The target is a tetratricopeptide repeat protein from Streptomyces: MLSRHNLASALARQGEHAEAARLLQQALDDHARVLGVTHPHTLASRDSLGLALDAMGEHAEAVRLHRQTLDDRIRVLGSNHPATSTSRHILASALARMGEREEAVRLATTDPR

The starting binder is an antibody Fv, its heavy (HC) and light (LC) chains each numbered sequentially: VH: QVQLQESGPGLVAPSQSLSITCTVSGFSLTSYNVNWVRQPPGKGLEWLGMILSNGNTNYNSALKSRLSISKDNSKSQVFLKMNSLHTDDTARYYCARGFRGAMNYWGQGTTVTVSS VL: DIVLTQSPASLSASVGETVTITCRASGNINEMVAWYQQKQGKSPQLLVYYADRLADGVPSRFSGSGSGTQYSLKINSLQPDDFGSYYCQHRSRTFTFGGGTKLEIK

The predicted pose of the binder on its target:
Amino acid sequence: MLSRHNLASALARQGEHAEAARLLQQALDDHARVLGVTHPHTLASRDSLGLALDAMGEHAEAVRLHRQTLDDRIRVLGSNHPATSTSRHILASALARMGEREEAVRLATTDPR
Amino acid sequence: QVQLQESGPGLVAPSQSLSITCTVSGFSLTSYNVNWVRQPPGKGLEWLGMILSNGNTNYNSALKSRLSISKDNSKSQVFLKMNSLHTDDTARYYCARGFRGAMNYWGQGTTVTVSS
Amino acid sequence: DIVLTQSPASLSASVGETVTITCRASGNINEMVAWYQQKQGKSPQLLVYYADRLADGVPSRFSGSGSGTQYSLKINSLQPDDFGSYYCQHRSRTFTFGGGTKLEIK
């Protein structure tokens, strides 16, 4: 699990985002099965998968995963937790790359204050 | 609902250029990559190239010198152009949406016959 | 460039049988493999991606497997609707297809 994540990071640095996404999908599946869907390592794998999909041009798929991770972190950690704030930033950045600037702003204004 | 539809010339003379339009609906061209694939009669599938969500392109190396892929995001259209046609370019031409290193939605394809 | 060699080129089988189609790569393709079904006169349909993940809506009697240079698509309990051509596909920065396998009813 950890070495698969390290290999995916190395592949991403080489521009091999499609292969990185495959490894990260496998890591996500393994973490979800062994540790649970909302475990911190499972959520970290989903974050990394979303970033790889975004880098290879699959922005809508990346946004879908980042919404799921944000929702999960809100439920588990609360809206004010630093990891939840990181998830909002990642999602807003993915929406901006997709050209959904108004939705990125709306997301920031609909989150708990 | 995701949909792709190709529109092309049908019949083209050798040495001329081919232009095919792929019109998409149910997804944005800024959020997904689109591939072009062809299939000669009775033969297998051949990948031609791809245009990424950001507008960058990758081509089949054997055909790269004759191919150009472009798009108009606002019209939801992807364009394939192929120069210097041969009769071997007779095929059904498909556009297909990229998904996880594969292609999960395909148009019905359009047949192009290159005949002298 | 990676070359994908499918075998067999054609196959006859009866409804209810289990069939296996293979795809051999000229080099390690790291499970970046998809499988497609194409019925005559129709567009290809995605069955499997990442070597072993079923696409949405694909029946569980289809399964993909393999690693390195050798990959397989297995169809358990063959149904009348399964006849047609099957293609493997690899992706790196570019895409390549195998030559296809035609599955015919016996």

All structures and binding effects described here are predicted by computation, not measured in a laboratory.

## Design 1: LC R93H

Under LC R93H, predicted affinity for the target falls sharply. In the starting Fv, LC Arg93 of CDR-L3 forms a salt bridge with target Glu16 and a hydrogen bond to the backbone of target Gln14. Histidine is shorter and mostly uncharged, so it probably replaces neither interaction, although the variant cannot be placed reliably on the target. The starting Fv remains the template, the best design so far, on which the next substitution is made.

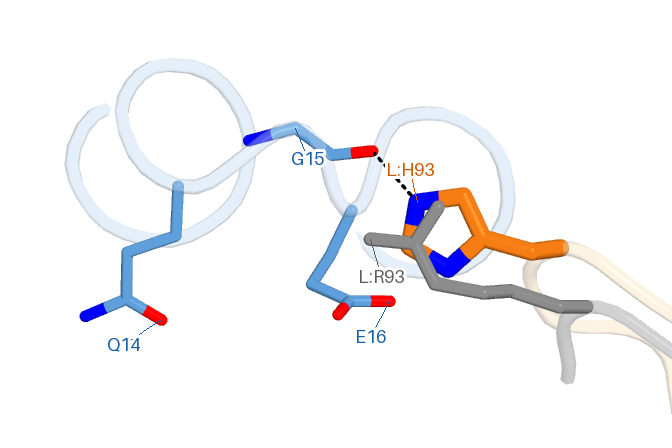
LC R93H, with the old side chain in gray, the new one in orange, and target Gln14, Gly15 and Glu16 in blue. In every panel, a dashed line is a polar contact in that particular model; only those that persist from model to model count as bonds in the text.

## Design 2: HC F99E

HC F99E: a much worse predicted binder. HC Phe99 in CDR-H3 rests against target Glu61. The variant yields no dependable complex, but a glutamate here would put one negative charge beside another, a likely source of repulsion. The template keeps phenylalanine.

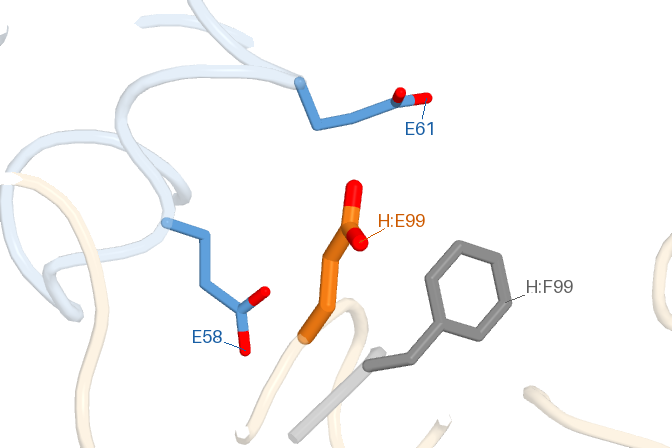
HC F99E beside target Glu58 and Glu61.

## Design 3: LC M32W

Once LC M32W is introduced, the modelled interaction weakens greatly. LC Met32 in CDR-L1 nestles against target Ala18, Glu19 and Arg22. Methionine can bend to follow a helix surface, whereas the rigid rings of tryptophan may be too bulky for this spot. The new contacts are uncertain, and the substitution is dropped.

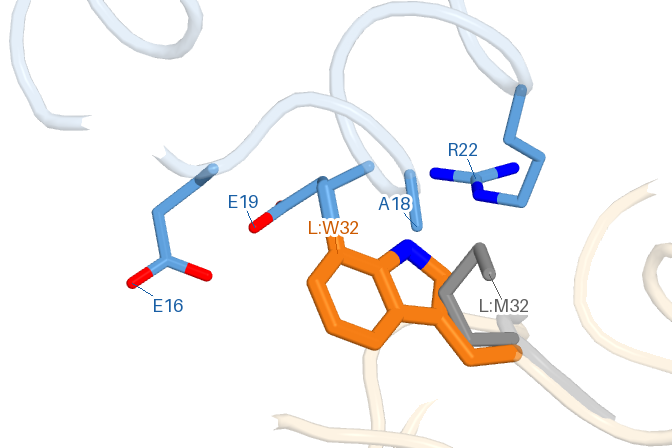
LC M32W with target Glu16, Ala18, Glu19 and Arg22.

## Design 4: LC N30K

Carrying LC N30K, the binder is predicted to hold the target more strongly than the template does. LC Asn30 in CDR-L1 lies against target Glu19 and hydrogen-bonds to it. Lysine keeps the packing and turns that bond into a salt bridge, while the backbone hydrogen bond to target Arg22 persists. Pairing the acid with a full positive charge plausibly explains the gain. This design becomes the template.

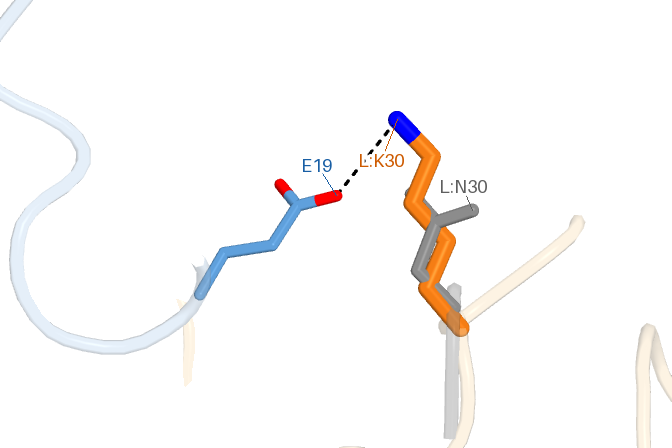
LC N30K next to target Glu19.

## Design 5: HC R100V/LC Y50S

Under HC R100V/LC Y50S, computed affinity drops steeply. HC Arg100 in CDR-H3 forms a salt bridge with target Glu61, hydrogen-bonds to target Gln25 and leans on target Leu53, while its backbone bonds to target Glu58. LC Tyr50 in CDR-L2 covers target Arg22 and Gln25.

Both replacements are much smaller and probably leave these surfaces unmet. The variant has no reliable bound position, and the loss cannot be divided between the substitutions. Neither is kept.

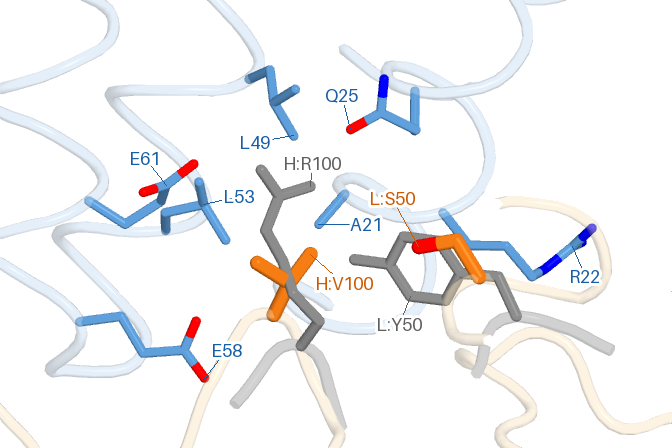
HC R100V/LC Y50S with target Arg22, Gln25, Leu53, Glu58 and Glu61.

## Design 6: LC Y50W

LC Y50W: essentially no change in predicted binding. Tryptophan retains the tyrosine's contacts with target Arg22 and Gln25 and also reaches target Ala21. Elsewhere, HC Phe99 loses touch with target Glu61, which may offset the added packing. The site appears to accept a larger aromatic ring without net benefit, so the template retains tyrosine.

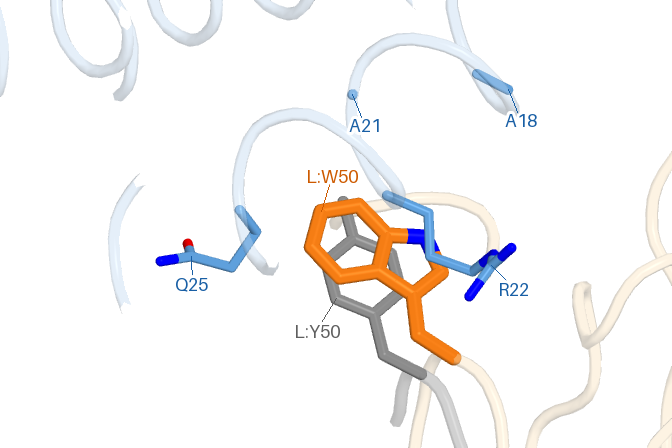
LC Y50W alongside target Ala18, Ala21, Arg22 and Gln25.

## Design 7: HC R100T

Once HC R100T is introduced, the predicted interaction becomes far weaker. This time the arginine is replaced alone, and the bound arrangement is again uncertain. Threonine can form hydrogen bonds, but it is neutral and probably too short to span target Gln25 and Glu61 as arginine does. The template is unchanged.

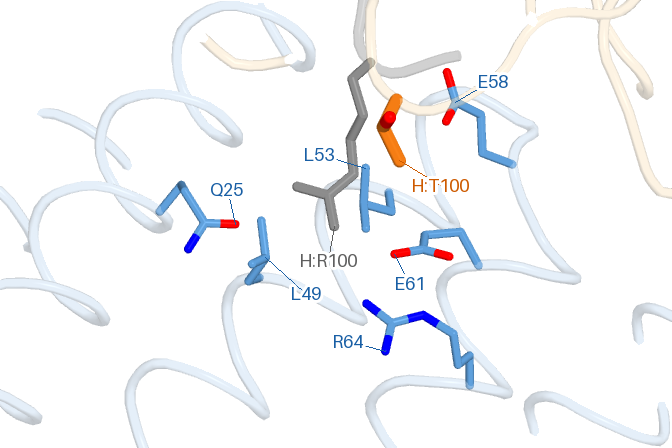
HC R100T among target Gln25, Leu53, Glu58, Glu61 and Arg64.

## Design 8: HC R100L/LC K30E

Carrying HC R100L/LC K30E, the binder forms a modelled interaction far weaker than the template's. Leucine might suit target Leu53, but it cannot reproduce the arginine's polar bonds to target Gln25 and Glu61. On the light chain, glutamate puts a like charge where lysine pairs with target Glu19. Either could be costly, and no trustworthy structure emerges to show the new contacts. Both are discarded.

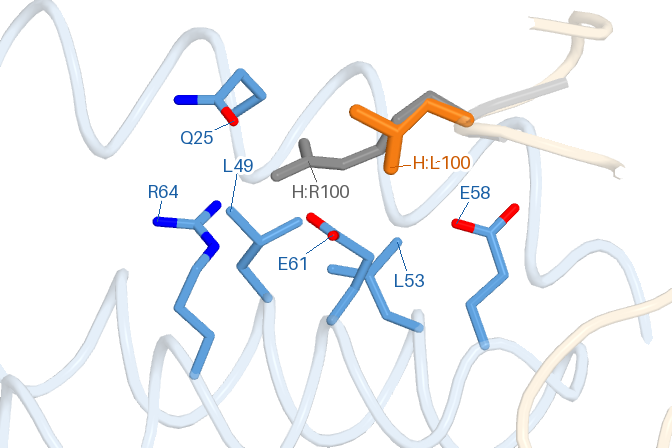
HC R100L, with the variant overlaid on the earlier design's pose, near target Gln25, Leu53 and Glu61.

## Design 9: HC N33L/F99M

Under HC N33L/F99M, expected affinity goes down a long way. HC Asn33 in CDR-H1 hydrogen-bonds to the backbone of target Met56 and sits against target Gly57. Leucine is similar in size, but its side chain cannot form that bond. Methionine, meanwhile, replaces the ring that meets target Glu61. The lost hydrogen bond is a plausible cause, but the complex is poorly defined and neither substitution is tested alone. The template stands.

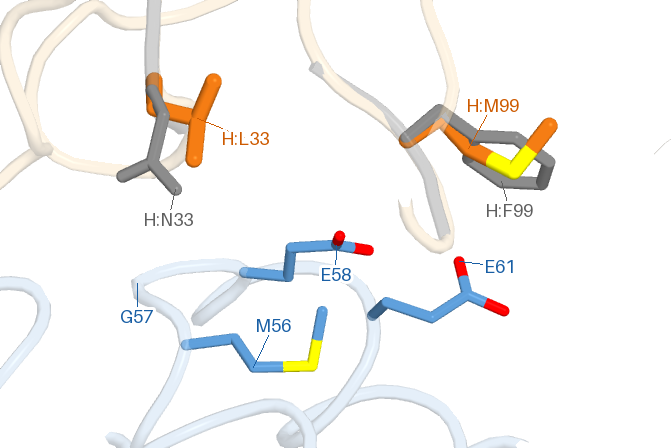
HC N33L/F99M with target Met56, Gly57, Glu58 and Glu61.

## Design 10: HC R100E

HC R100E: a far poorer binder in the prediction. HC Arg100 lies close to target Arg64, a like charge, so an acid could look attractive here. However, target Glu58 and Glu61 are also neighbours, and reversing the charge would turn the salt bridge into a repulsion. The acids presumably dominate, though the variant's placement is unresolved. Arginine stays.

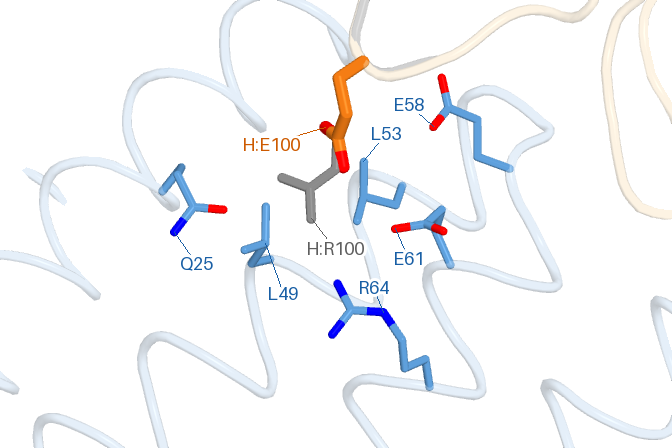
HC R100E, superimposed on the earlier design's pose, with target Gln25, Glu58, Glu61 and Arg64.

## Design 11: HC F99I

Once HC F99I is introduced, the computed interaction persists at about the same strength. Isoleucine touches target Glu61 just as phenylalanine does. Set beside HC F99E, this suggests that a nonpolar side chain serves here and need not be aromatic. With no clear gain, the template keeps phenylalanine.

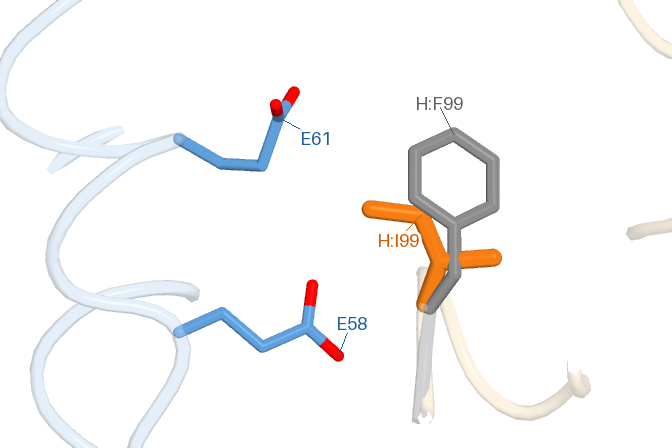
HC F99I beside target Glu58 and Glu61.

## Design 12: HC S53D

Carrying HC S53D, the binder is expected to engage the target much more weakly than the template does. HC Ser53 in CDR-H2 fits against target Gly57, hydrogen-bonding to its backbone and to target His59. Aspartate is larger, charged and unable to donate a hydrogen bond as a hydroxyl can, so it may fit poorly this close to the target's backbone. No credible bound structure is available to check this, and serine is retained.

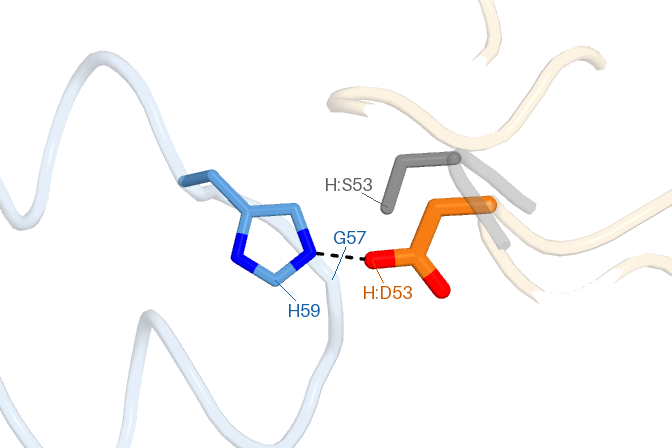
HC S53D next to target Gly57 and His59.

## Design 13: LC Y50K

Under LC Y50K, predicted affinity declines severely. Lysine removes the broad ring lying over target Arg22 and Gln25 and brings a positive charge toward that arginine. Its own contacts cannot be established, but since tryptophan is tolerated, a preference for an aromatic face is a reasonable inference. The substitution is not carried forward.

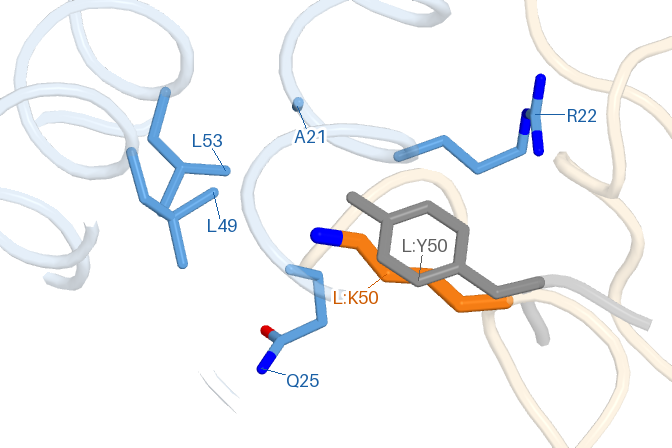
LC Y50K with target Ala21, Arg22, Gln25, Leu49 and Leu53.

## Design 14: HC S31G

HC S31G: a better predicted binder. HC Ser31 in CDR-H1 meets target His59 through a hydrogen bond between their backbones. Glycine preserves it and also bonds to the backbone of target Ala60. Having no side chain, glycine may let the loop approach more closely or adopt angles that serine disfavors. The template now carries HC S31G and LC N30K.

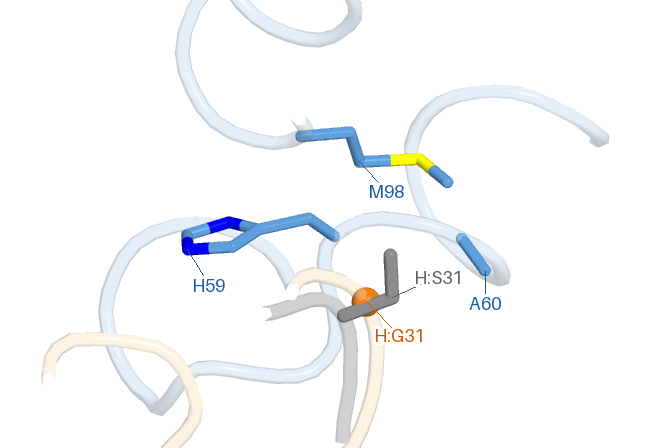
HC S31G near target His59, Ala60 and Met98.

## Design 15: HC R100S

Once HC R100S is introduced, the modelled interaction weakens drastically. Serine keeps the backbone hydrogen bond to target Glu58, but the contacts with target Gln25, Leu53 and Glu61 disappear. Relief from the like charge of target Arg64 apparently does not compensate. This supports the view that the arginine's value lies in its long, charged side chain, and the template keeps it.

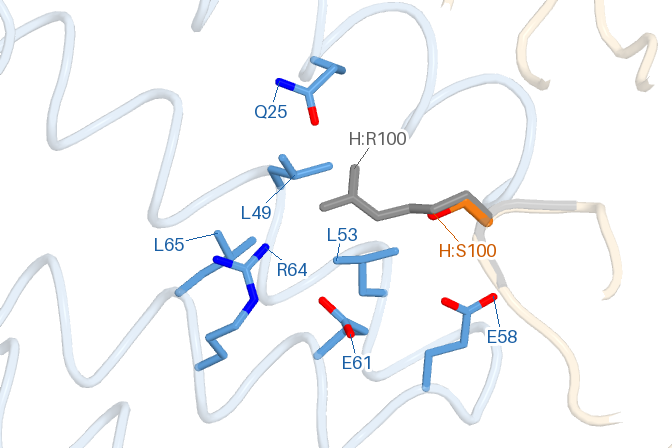
HC R100S among target Gln25, Leu53, Glu58, Glu61 and Arg64.

## Design 16: HC S53Q

Carrying HC S53Q, the binder has a predicted interaction far weaker than the template's. Glutamine lies against target His59 and hydrogen-bonds to it, but gives up the serine's packing and hydrogen bond at target Gly57. Together with HC S53D, this suggests that a small hydroxyl side chain fits the target loop better than a larger polar one. Serine remains in place.

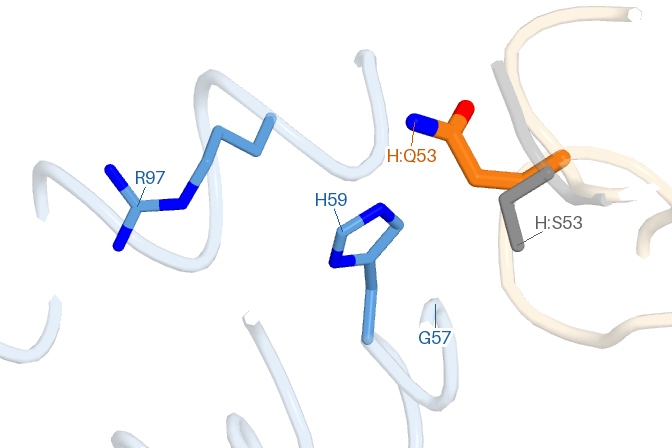
HC S53Q with target Gly57, His59 and Arg97.

## Design 17: HC G101N/LC R91L

Under HC G101N/LC R91L, computed affinity goes up. HC Gly101 in CDR-H3 only grazes target Met56 and Glu58, whereas asparagine settles against the methionine and uses its backbone to hydrogen-bond to the glutamate. In CDR-L3, LC Arg91 touches target Ala18, while leucine makes no lasting contact with the target.

Other contacts shift too. LC Ser92 gains a hydrogen bond to target Glu19. LC Met32 recovers its packing with that glutamate and LC Arg93 its salt bridge with target Glu16, both seen in the starting Fv. Meanwhile, packing is lost between HC Phe99 and target Glu61, and between LC Lys30 and target Glu19. The gain could come from the asparagine, from a resettling of CDR-L3, or from both. The pair is carried forward together.

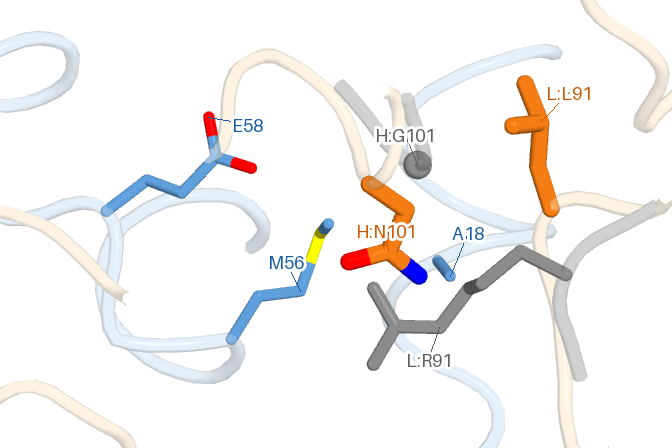
HC G101N/LC R91L with target Ala18, Met56 and Glu58.

## The resulting binder

Design 17 is the best overall. It combines HC S31G/G101N with LC N30K/R91L and is predicted to bind far better than the starting Fv.

Its sequence is: VH: QVQLQESGPGLVAPSQSLSITCTVSGFSLTGYNVNWVRQPPGKGLEWLGMILSNGNTNYNSALKSRLSISKDNSKSQVFLKMNSLHTDDTARYYCARGFRNAMNYWGQGTTVTVSS VL: DIVLTQSPASLSASVGETVTITCRASGNIKEMVAWYQQKQGKSPQLLVYYADRLADGVPSRFSGSGSGTQYSLKINSLQPDDFGSYYCQHLSRTFTFGGGTKLEIK

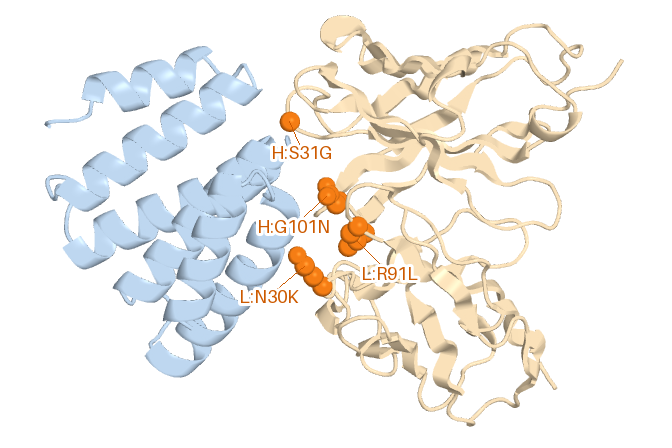
The whole final complex, with the target in pale blue, the binder in pale orange, and side chains that differ from the start as orange spheres.

## What this target wants from a binder

On the heavy chain, the predictions favor arginine at HC 100, where it reaches target Gln25, Leu53 and Glu61. Every design with a shorter neutral or acidic residue there fares far worse. Along target Met56 to Ala60, they favor compact residues that hydrogen-bond to the backbone: HC Gly31, HC Ser53 and probably HC Asn33. HC 99 accepts nonpolar phenylalanine or isoleucine, while HC Asn101 and LC Leu91 are supported only as a pair.

On the light chain, they favor flexible methionine at LC 32, an aromatic ring at LC 50, and positive side chains at LC 93 and LC 30, near target Glu16 and Glu19. Lysine at LC 30 helps when introduced, although the final model shows only its backbone bond to target Arg22. The salt bridges from LC Glu31 to target Arg22 and from LC Arg53 to target Asp29 are present at both start and finish, but go untested.

The predictions argue against acids at HC 99 or 100, larger side chains at HC 53, tryptophan at LC 32, lysine at LC 50 and histidine at LC 93. Because acidic and basic residues sit side by side on this target, each charge on the binder is best matched to its immediate neighbours.